Student: The target is a glutaredoxin domain-containing protein from Methanothrix, with this sequence: MMERRALPGQILREDKMRKNILYAKRDCENGKRLARLLERAKLKFEKRDLESNEAISQLKSLGICSITSPVLLMDDNPIRFLDSSCFRTIGDKDLLAMIR

The starting design is a 93-residue minibinder: GPLTPLEYAAEHAKRLRKAYKEEGIKVRIRNKIFPDENGIVMVRPMVSLAPGSKKVKDLKEMEKIYREAFEAFRKKFPESSKHIPPEPNVSLN

Predicted complex (target, then binder):
């Protein structure tokens, strides 16, 4: 059995690695749009159903109390997040810049 | 050289934590990312008291520390600081 380590893809995500959590209602078009952008940016993320009590409690525990779909949580230090207010006038290029 | 908006928002948050810590105040910061009316990326620090902080009775004390730290930050990064609203978003909870 050969030892395998992640071959370097150059940038070590472990130094800047963050957990991304996308909270969205099932039928949210902007949630789907944001998921596609995360995939295009090659960012791993977890989806959570914003209609669940657990998801609401998680966001409230972080002080995010005005909850509308979607919310993207980027577990950096400090935590970064964006919410549904970003989708009124923002194109995909600017959204991509925000999530990187 | 210039920082990206997100890099300098992280640097600003670091300086905010230090400024509060010098006053015995421990804070939790969450950076809300949003566009302004022209689509320019903005980052708003949302600051609250963290567990273990001394008690703060008056939001004005927290806002004063915020404004002083922001002014020092703006002097050091004048072009980048325009991506952070100058108005504090602080709470005691």

Where do they meet?

Tutor: All structures and binding changes here come from computer prediction, not experiment. The binder's first strand pairs with a target strand, its N31 and I33 making backbone hydrogen bonds to the stretch around target I79 and F81. Its first helix rests against target P78 and R80, and its second strand touches target F81 and M98. Each candidate is compared with the best design so far, the reference.

Student: Is the candidate with L6->Q, E7->D and A13->V predicted to bind worse?

Tutor: Yes, far worse. In the reference's first helix, L6 rests on target R80, A13 meets target P78, and E7 has no steady contact. The candidate cannot be placed reliably, and no single mutation can be blamed.

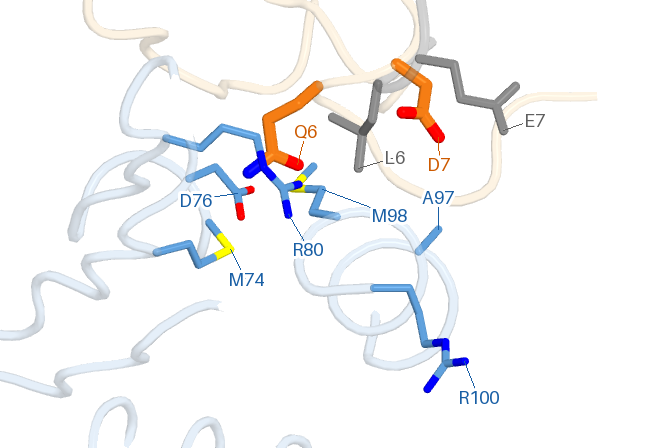
L6->Q and E7->D overlaid on the reference pose near target R80 and M98, with old side chains gray, new ones orange and target residues blue. Each close-up shows one of several predicted models, with close polar atoms joined by dashes; the text counts only contacts that most of the models share.

Student: In the model, do R30->K, K32->E and V41->L tighten or loosen the complex?

Tutor: They loosen it greatly, leaving no dependable pose. In the reference, R30 hydrogen-bonds to the backbone of target L62, K32 forms a salt bridge with target D83, and V41 touches target M98. Glutamate might repel D83, though that mutation is not isolated.

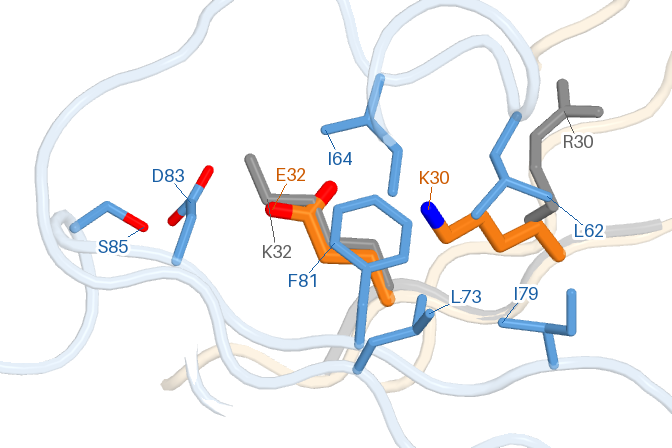
K32->E and R30->K overlaid on the reference pose near target L62, F81 and D83.

Student: Does L6->R show enhanced predicted affinity over the reference?

Tutor: No, greatly diminished. The binder's leucine lies against target R80, so arginine could bring two positive charges together. With the new pose uncertain, that remains an inference.

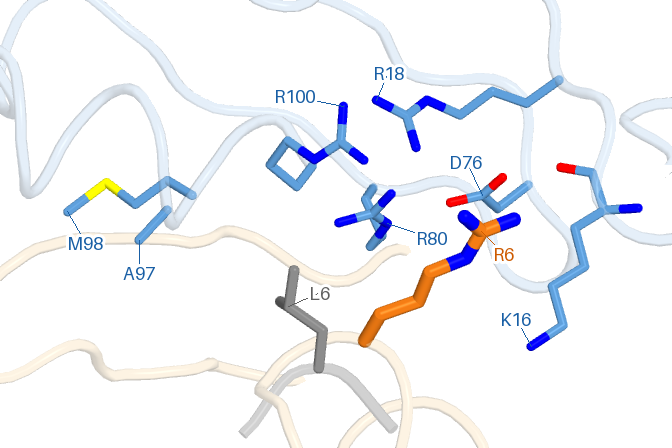
L6->R overlaid on the reference pose near target D76 and R80.

Student: Should we expect worse binding with R30->D, F34->T and V41->F?

Tutor: Yes, far worse, with no trustworthy pose. Aspartate lacks the reach of binder R30 toward target L62, and phenylalanine might crowd target M98. Binder F34 only grazes target C86 and M98. The three effects cannot be separated.

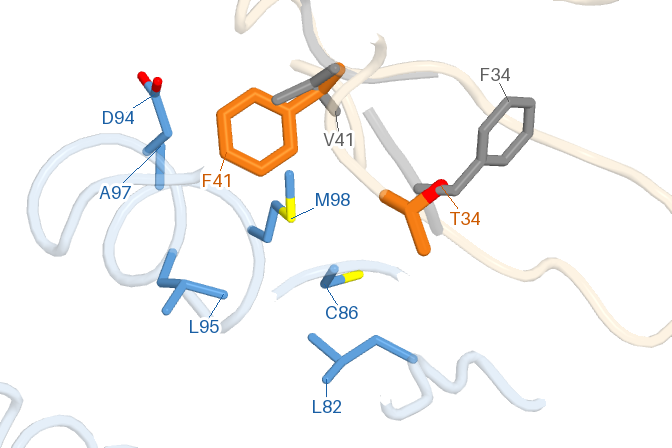
V41->F and F34->T overlaid on the reference pose near target C86 and M98.

Student: Does L6->Q alone tighten or loosen the modelled complex?

Tutor: It loosens it greatly, and the pose becomes uncertain. This particular reference may depend on leucine's nonpolar contact with target R80.

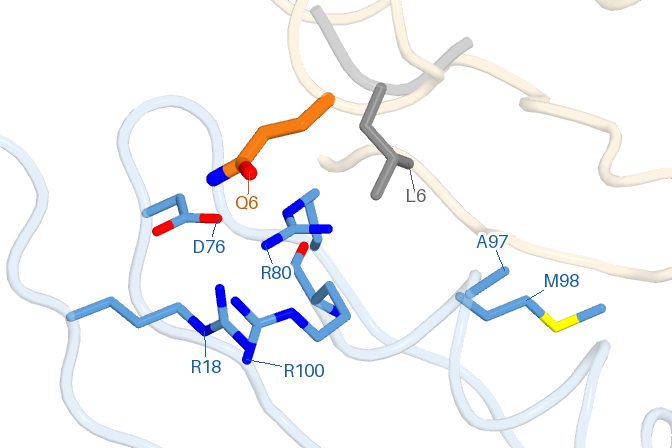
L6->Q overlaid on the reference pose near target R80, A97 and M98.

Student: Does I29->V enhance predicted affinity?

Tutor: No, it diminishes it. Binder I29, on the first strand, sits against target P78. Valine is one carbon smaller and may cover that ring less well, but there is no reliable pose to confirm it.

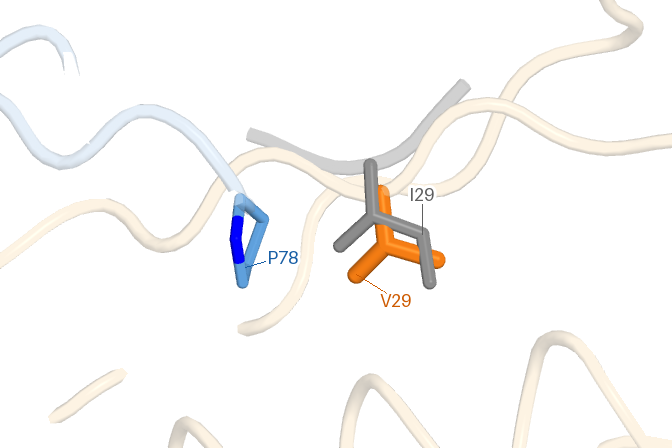
I29->V overlaid on the reference pose beside target P78.

Student: Is the R30->E candidate expected to bind worse?

Tutor: Yes, far worse, and its placement is unresolved. Binder R30 both leans on target L62 and hydrogen-bonds to its backbone. Glutamate is shorter and cannot donate that bond, which may explain the loss.

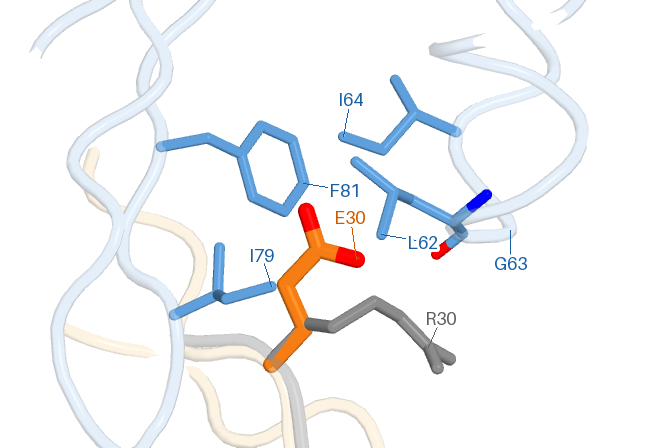
R30->E overlaid on the reference pose near target L62, G63 and I79.

Student: In the model, does I33->E tighten or loosen the complex?

Tutor: Neither; it is about unchanged, so the reference stays. Binder I33 nestles against target R80 and M98. Glutamate trades that packing for a salt bridge with R80 and keeps the backbone bond to target F81, while binder R30 gains contact with target I79. The gains and losses plausibly cancel.

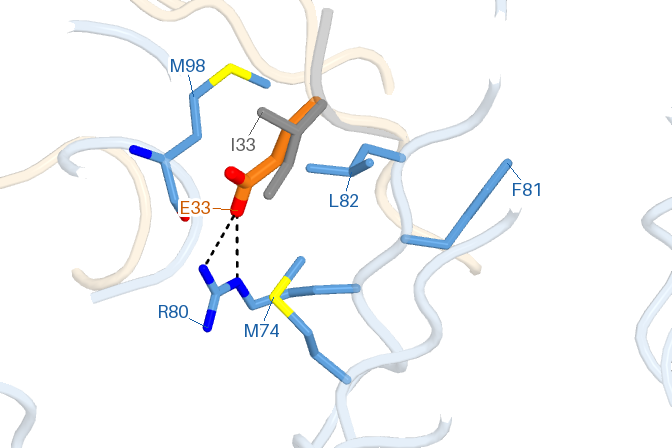
I33->E beside target R80, F81 and M98.

Student: Does K32->H show enhanced predicted affinity?

Tutor: Yes, enhanced, and this candidate becomes the reference. Histidine keeps the contact with target F81 and replaces the salt bridge to target D83 with a hydrogen bond. Its compact, polar ring may suit those aromatic and acidic neighbours better than flexible lysine.

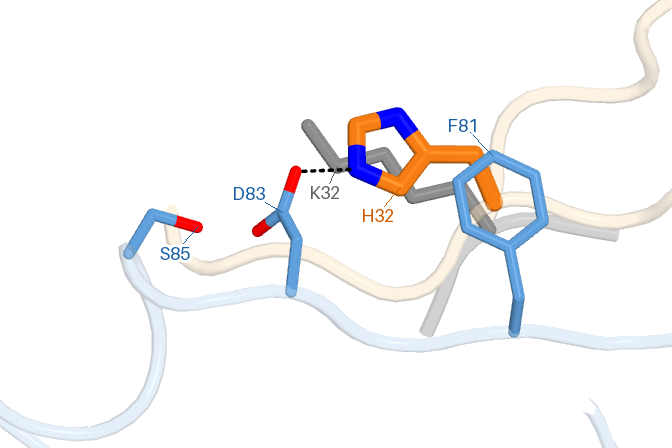
K32->H beside target F81, D83 and S85.

Student: Is adding L6->I, R30->E and V41->I predicted to worsen binding?

Tutor: Yes, severely, with no credible pose. In this reference, L6 only skims the target, V41 meets target M98, and R30 contacts target L62 and I79. R30->E is the likeliest cause, given its effect alone on the starting design.

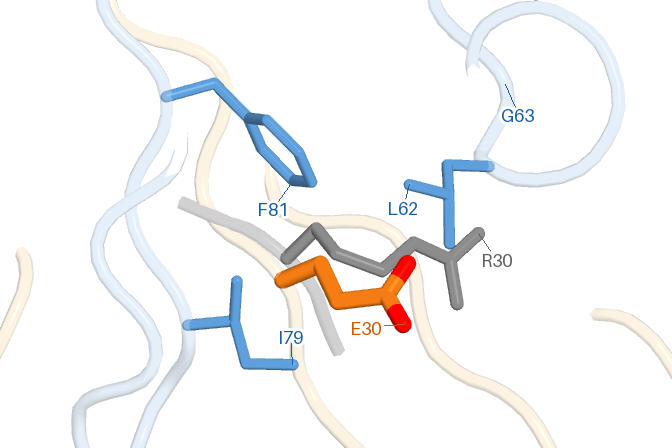
R30->E near target L62, I79 and F81.

Student: Do L6->Q, H12->F and K21->R tighten or loosen the modelled complex?

Tutor: They tighten it, and all three join H32 in the reference. Binder Q6 settles against target R80, which leucine only brushes here. Helix positions 12 and 21 have no steady target contact before or after. Since L6->Q alone harms the starting design, context seems to matter, but the contacts don't reveal which mutation helps.

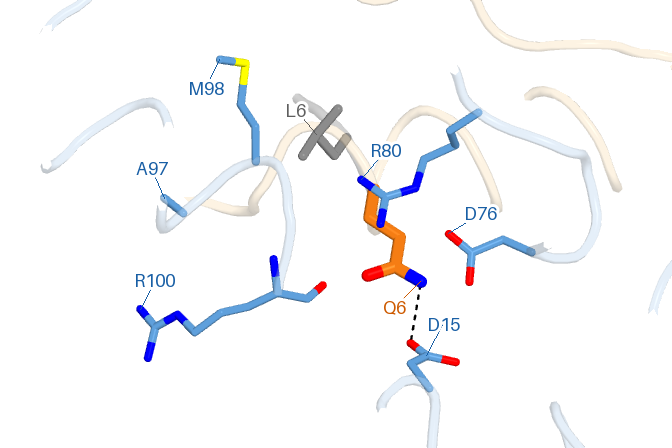
L6->Q near target R80, A97 and M98.

Student: On this reference, does R30->E enhance predicted affinity?

Tutor: No, it is greatly diminished, and the pose is again uncertain. The arginine's hold on target L62 apparently still matters.

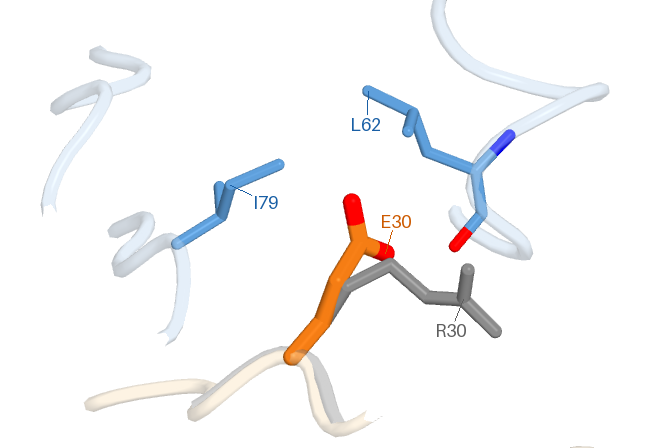
R30->E overlaid on the reference pose near target L62 and I79.

Student: Is the N31->M candidate expected to bind worse?

Tutor: No, better, and it becomes the reference. Methionine keeps the backbone bonds to target I79 and F81 and the contact with target R80, and also reaches target P78. Binder I29 loses P78, while binder I33 shifts its packing from R80 to F81. A flexible nonpolar chain probably suits the proline ring and the arginine's hydrocarbon stem.

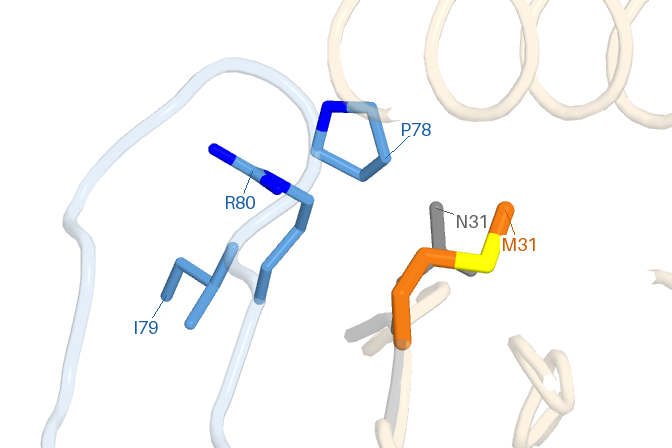
N31->M beside target P78, I79 and R80.

Student: In the model, do P5->Y, Q6->E and H32->K tighten or loosen the complex?

Tutor: They loosen it greatly. Tyrosine keeps the helix's contact with target M98 and adds hydrogen bonds to its backbone and to target R80. Glutamate swaps packing for salt bridges with target K16, R18 and R80, and lysine restores the bridge to target D83. However, binder I33, P35 and V41 lose target L82, S85 and I90, respectively. Those losses, or giving up histidine, may outweigh the added bonds.

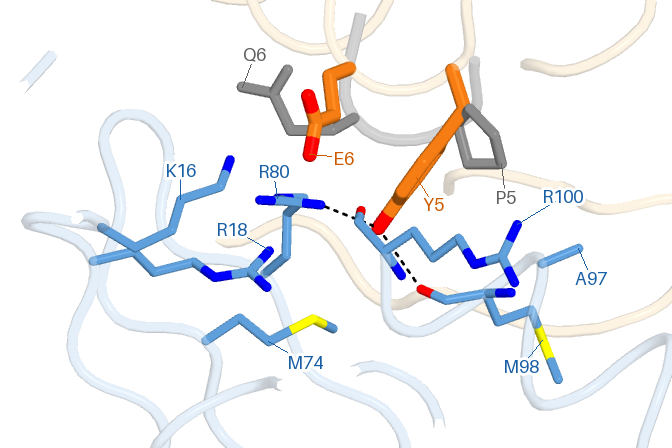
P5->Y and Q6->E near target K16, R18, R80 and M98.

Student: Does R28->N show enhanced predicted affinity?

Tutor: No, comparable, so it is not kept. Binder R28, on the first strand, only grazes target S61 and L62, and asparagine makes no steady contact. There seems little to lose.

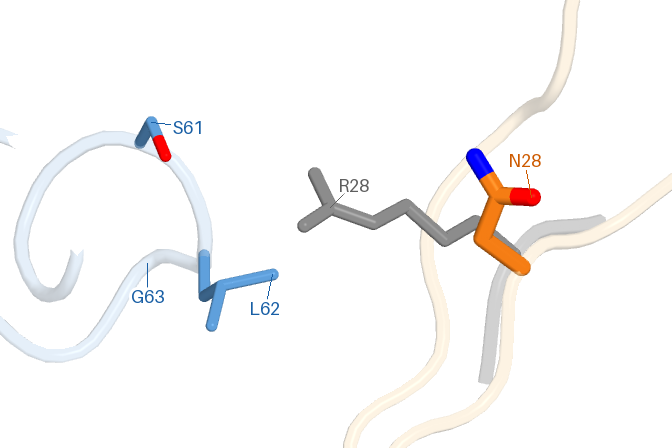
R28->N near target S61, L62 and G63.

Student: Is the A9->Y candidate predicted to bind worse?

Tutor: No, about equally, and the reference stays. On the binder's helix, alanine hardly reaches target P78 and R80, whereas tyrosine lies against both and hydrogen-bonds to target D76 and R80. Among other shifts, binder Q6 loses R80 and binder I33 loses its packing with target F81, perhaps offsetting the gain.

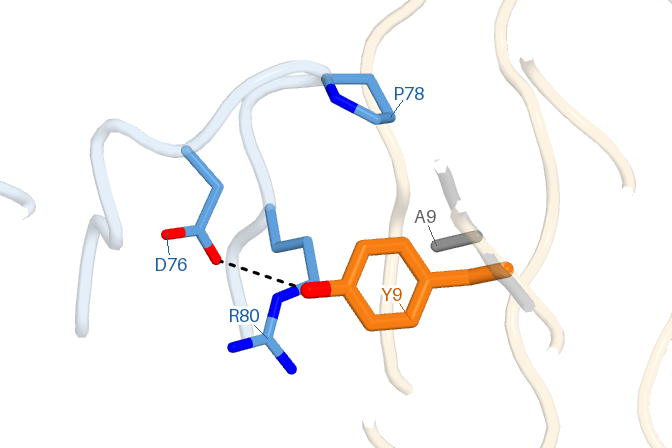
A9->Y beside target D76, P78 and R80.

Student: Do R28->L, M31->F and P35->Y tighten or loosen the modelled complex?

Tutor: They loosen it greatly, and the pose shifts. Leucine makes no steady contact, and phenylalanine keeps methionine's partners. Tyrosine gives up proline's contacts with target S85 and C86, keeps target I90 and gains target M98. The bulky rings may fit poorly along the paired strand, though neither is tested alone.

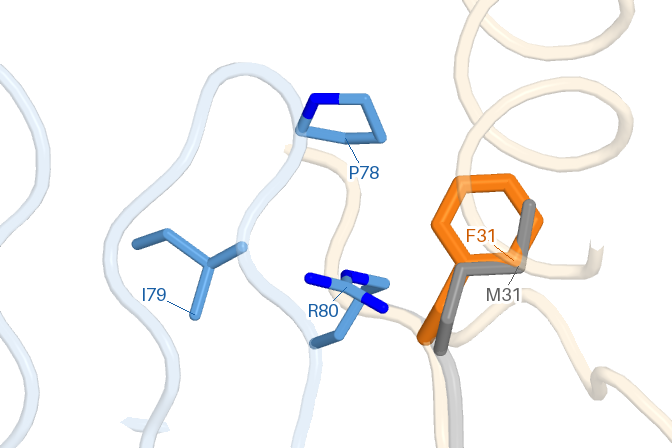
M31->F beside target P78, I79 and R80.

Student: Do E7->D, R17->Q and F34->W enhance predicted affinity?

Tutor: No, they diminish it greatly. Binder position 7 still has no steady contact, position 17 loses a faint touch on target N77 and P78, and position 34 brushes target M98 instead of S85 and C86. Such marginal contacts explain little. Binder P5, I33 and P35 each lose some packing, so the harm may be indirect.

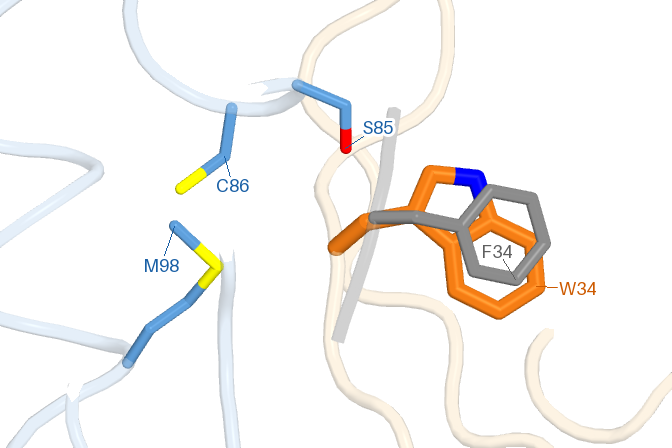
F34->W near target S85, C86 and M98.

Student: Should we expect worse binding with P5->A?

Tutor: No, about equal, so proline stays. Alanine still touches target M98, and binder Q6 gains contact with target D76. Either small side chain seems sufficient.

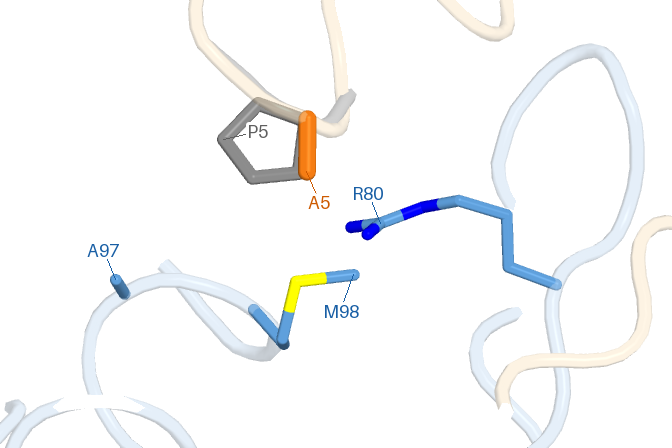
P5->A near target R80, A97 and M98.

Student: Which design is best overall?

Tutor: The one carrying L6->Q, H12->F, K21->R, N31->M and K32->H. It has a confidently modelled interface and is predicted to bind far better than the start: GPLTPQEYAAEFAKRLRKAYREEGIKVRIRMHIFPDENGIVMVRPMVSLAPGSKKVKDLKEMEKIYREAFEAFRKKFPESSKHIPPEPNVSLN

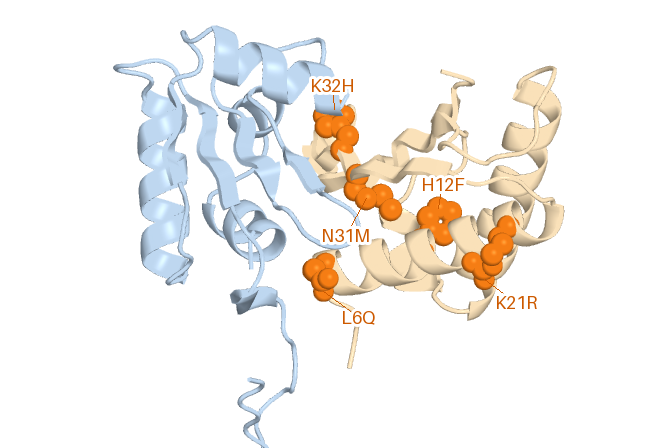
The final complex, with the target pale blue, the binder pale orange and side chains that differ from the start as orange spheres.

Student: What does this target want from a binder?

Tutor: The predictions favor a strand whose positions 31 and 33 bond to the target's backbone at I79 and F81. Along it, they favor arginine at 30 for target L62, methionine at 31 over target P78 and R80, and histidine at 32 for target F81 and D83. Position 33 accepts isoleucine or, at least in the starting design, glutamate.

Around that strand, binder P35 covers target S85, C86 and I90, binder V41 meets target I90 and M98, and binder M46 touches target F81. The helix places small residues at 5 and 13 against target M98 and P78, and leucine or glutamine at 6, depending on context, against target R80.

The predictions argue against an acidic residue at binder position 30 and, in the starting design, arginine at 6 or valine at 29. Glutamate at 32 and larger aromatic residues at 5, 31, 34, 35 or 41 are also suspect, although they appear only in combinations. Extra hydrogen bonds and salt bridges do not reliably improve predicted binding when existing packing is lost.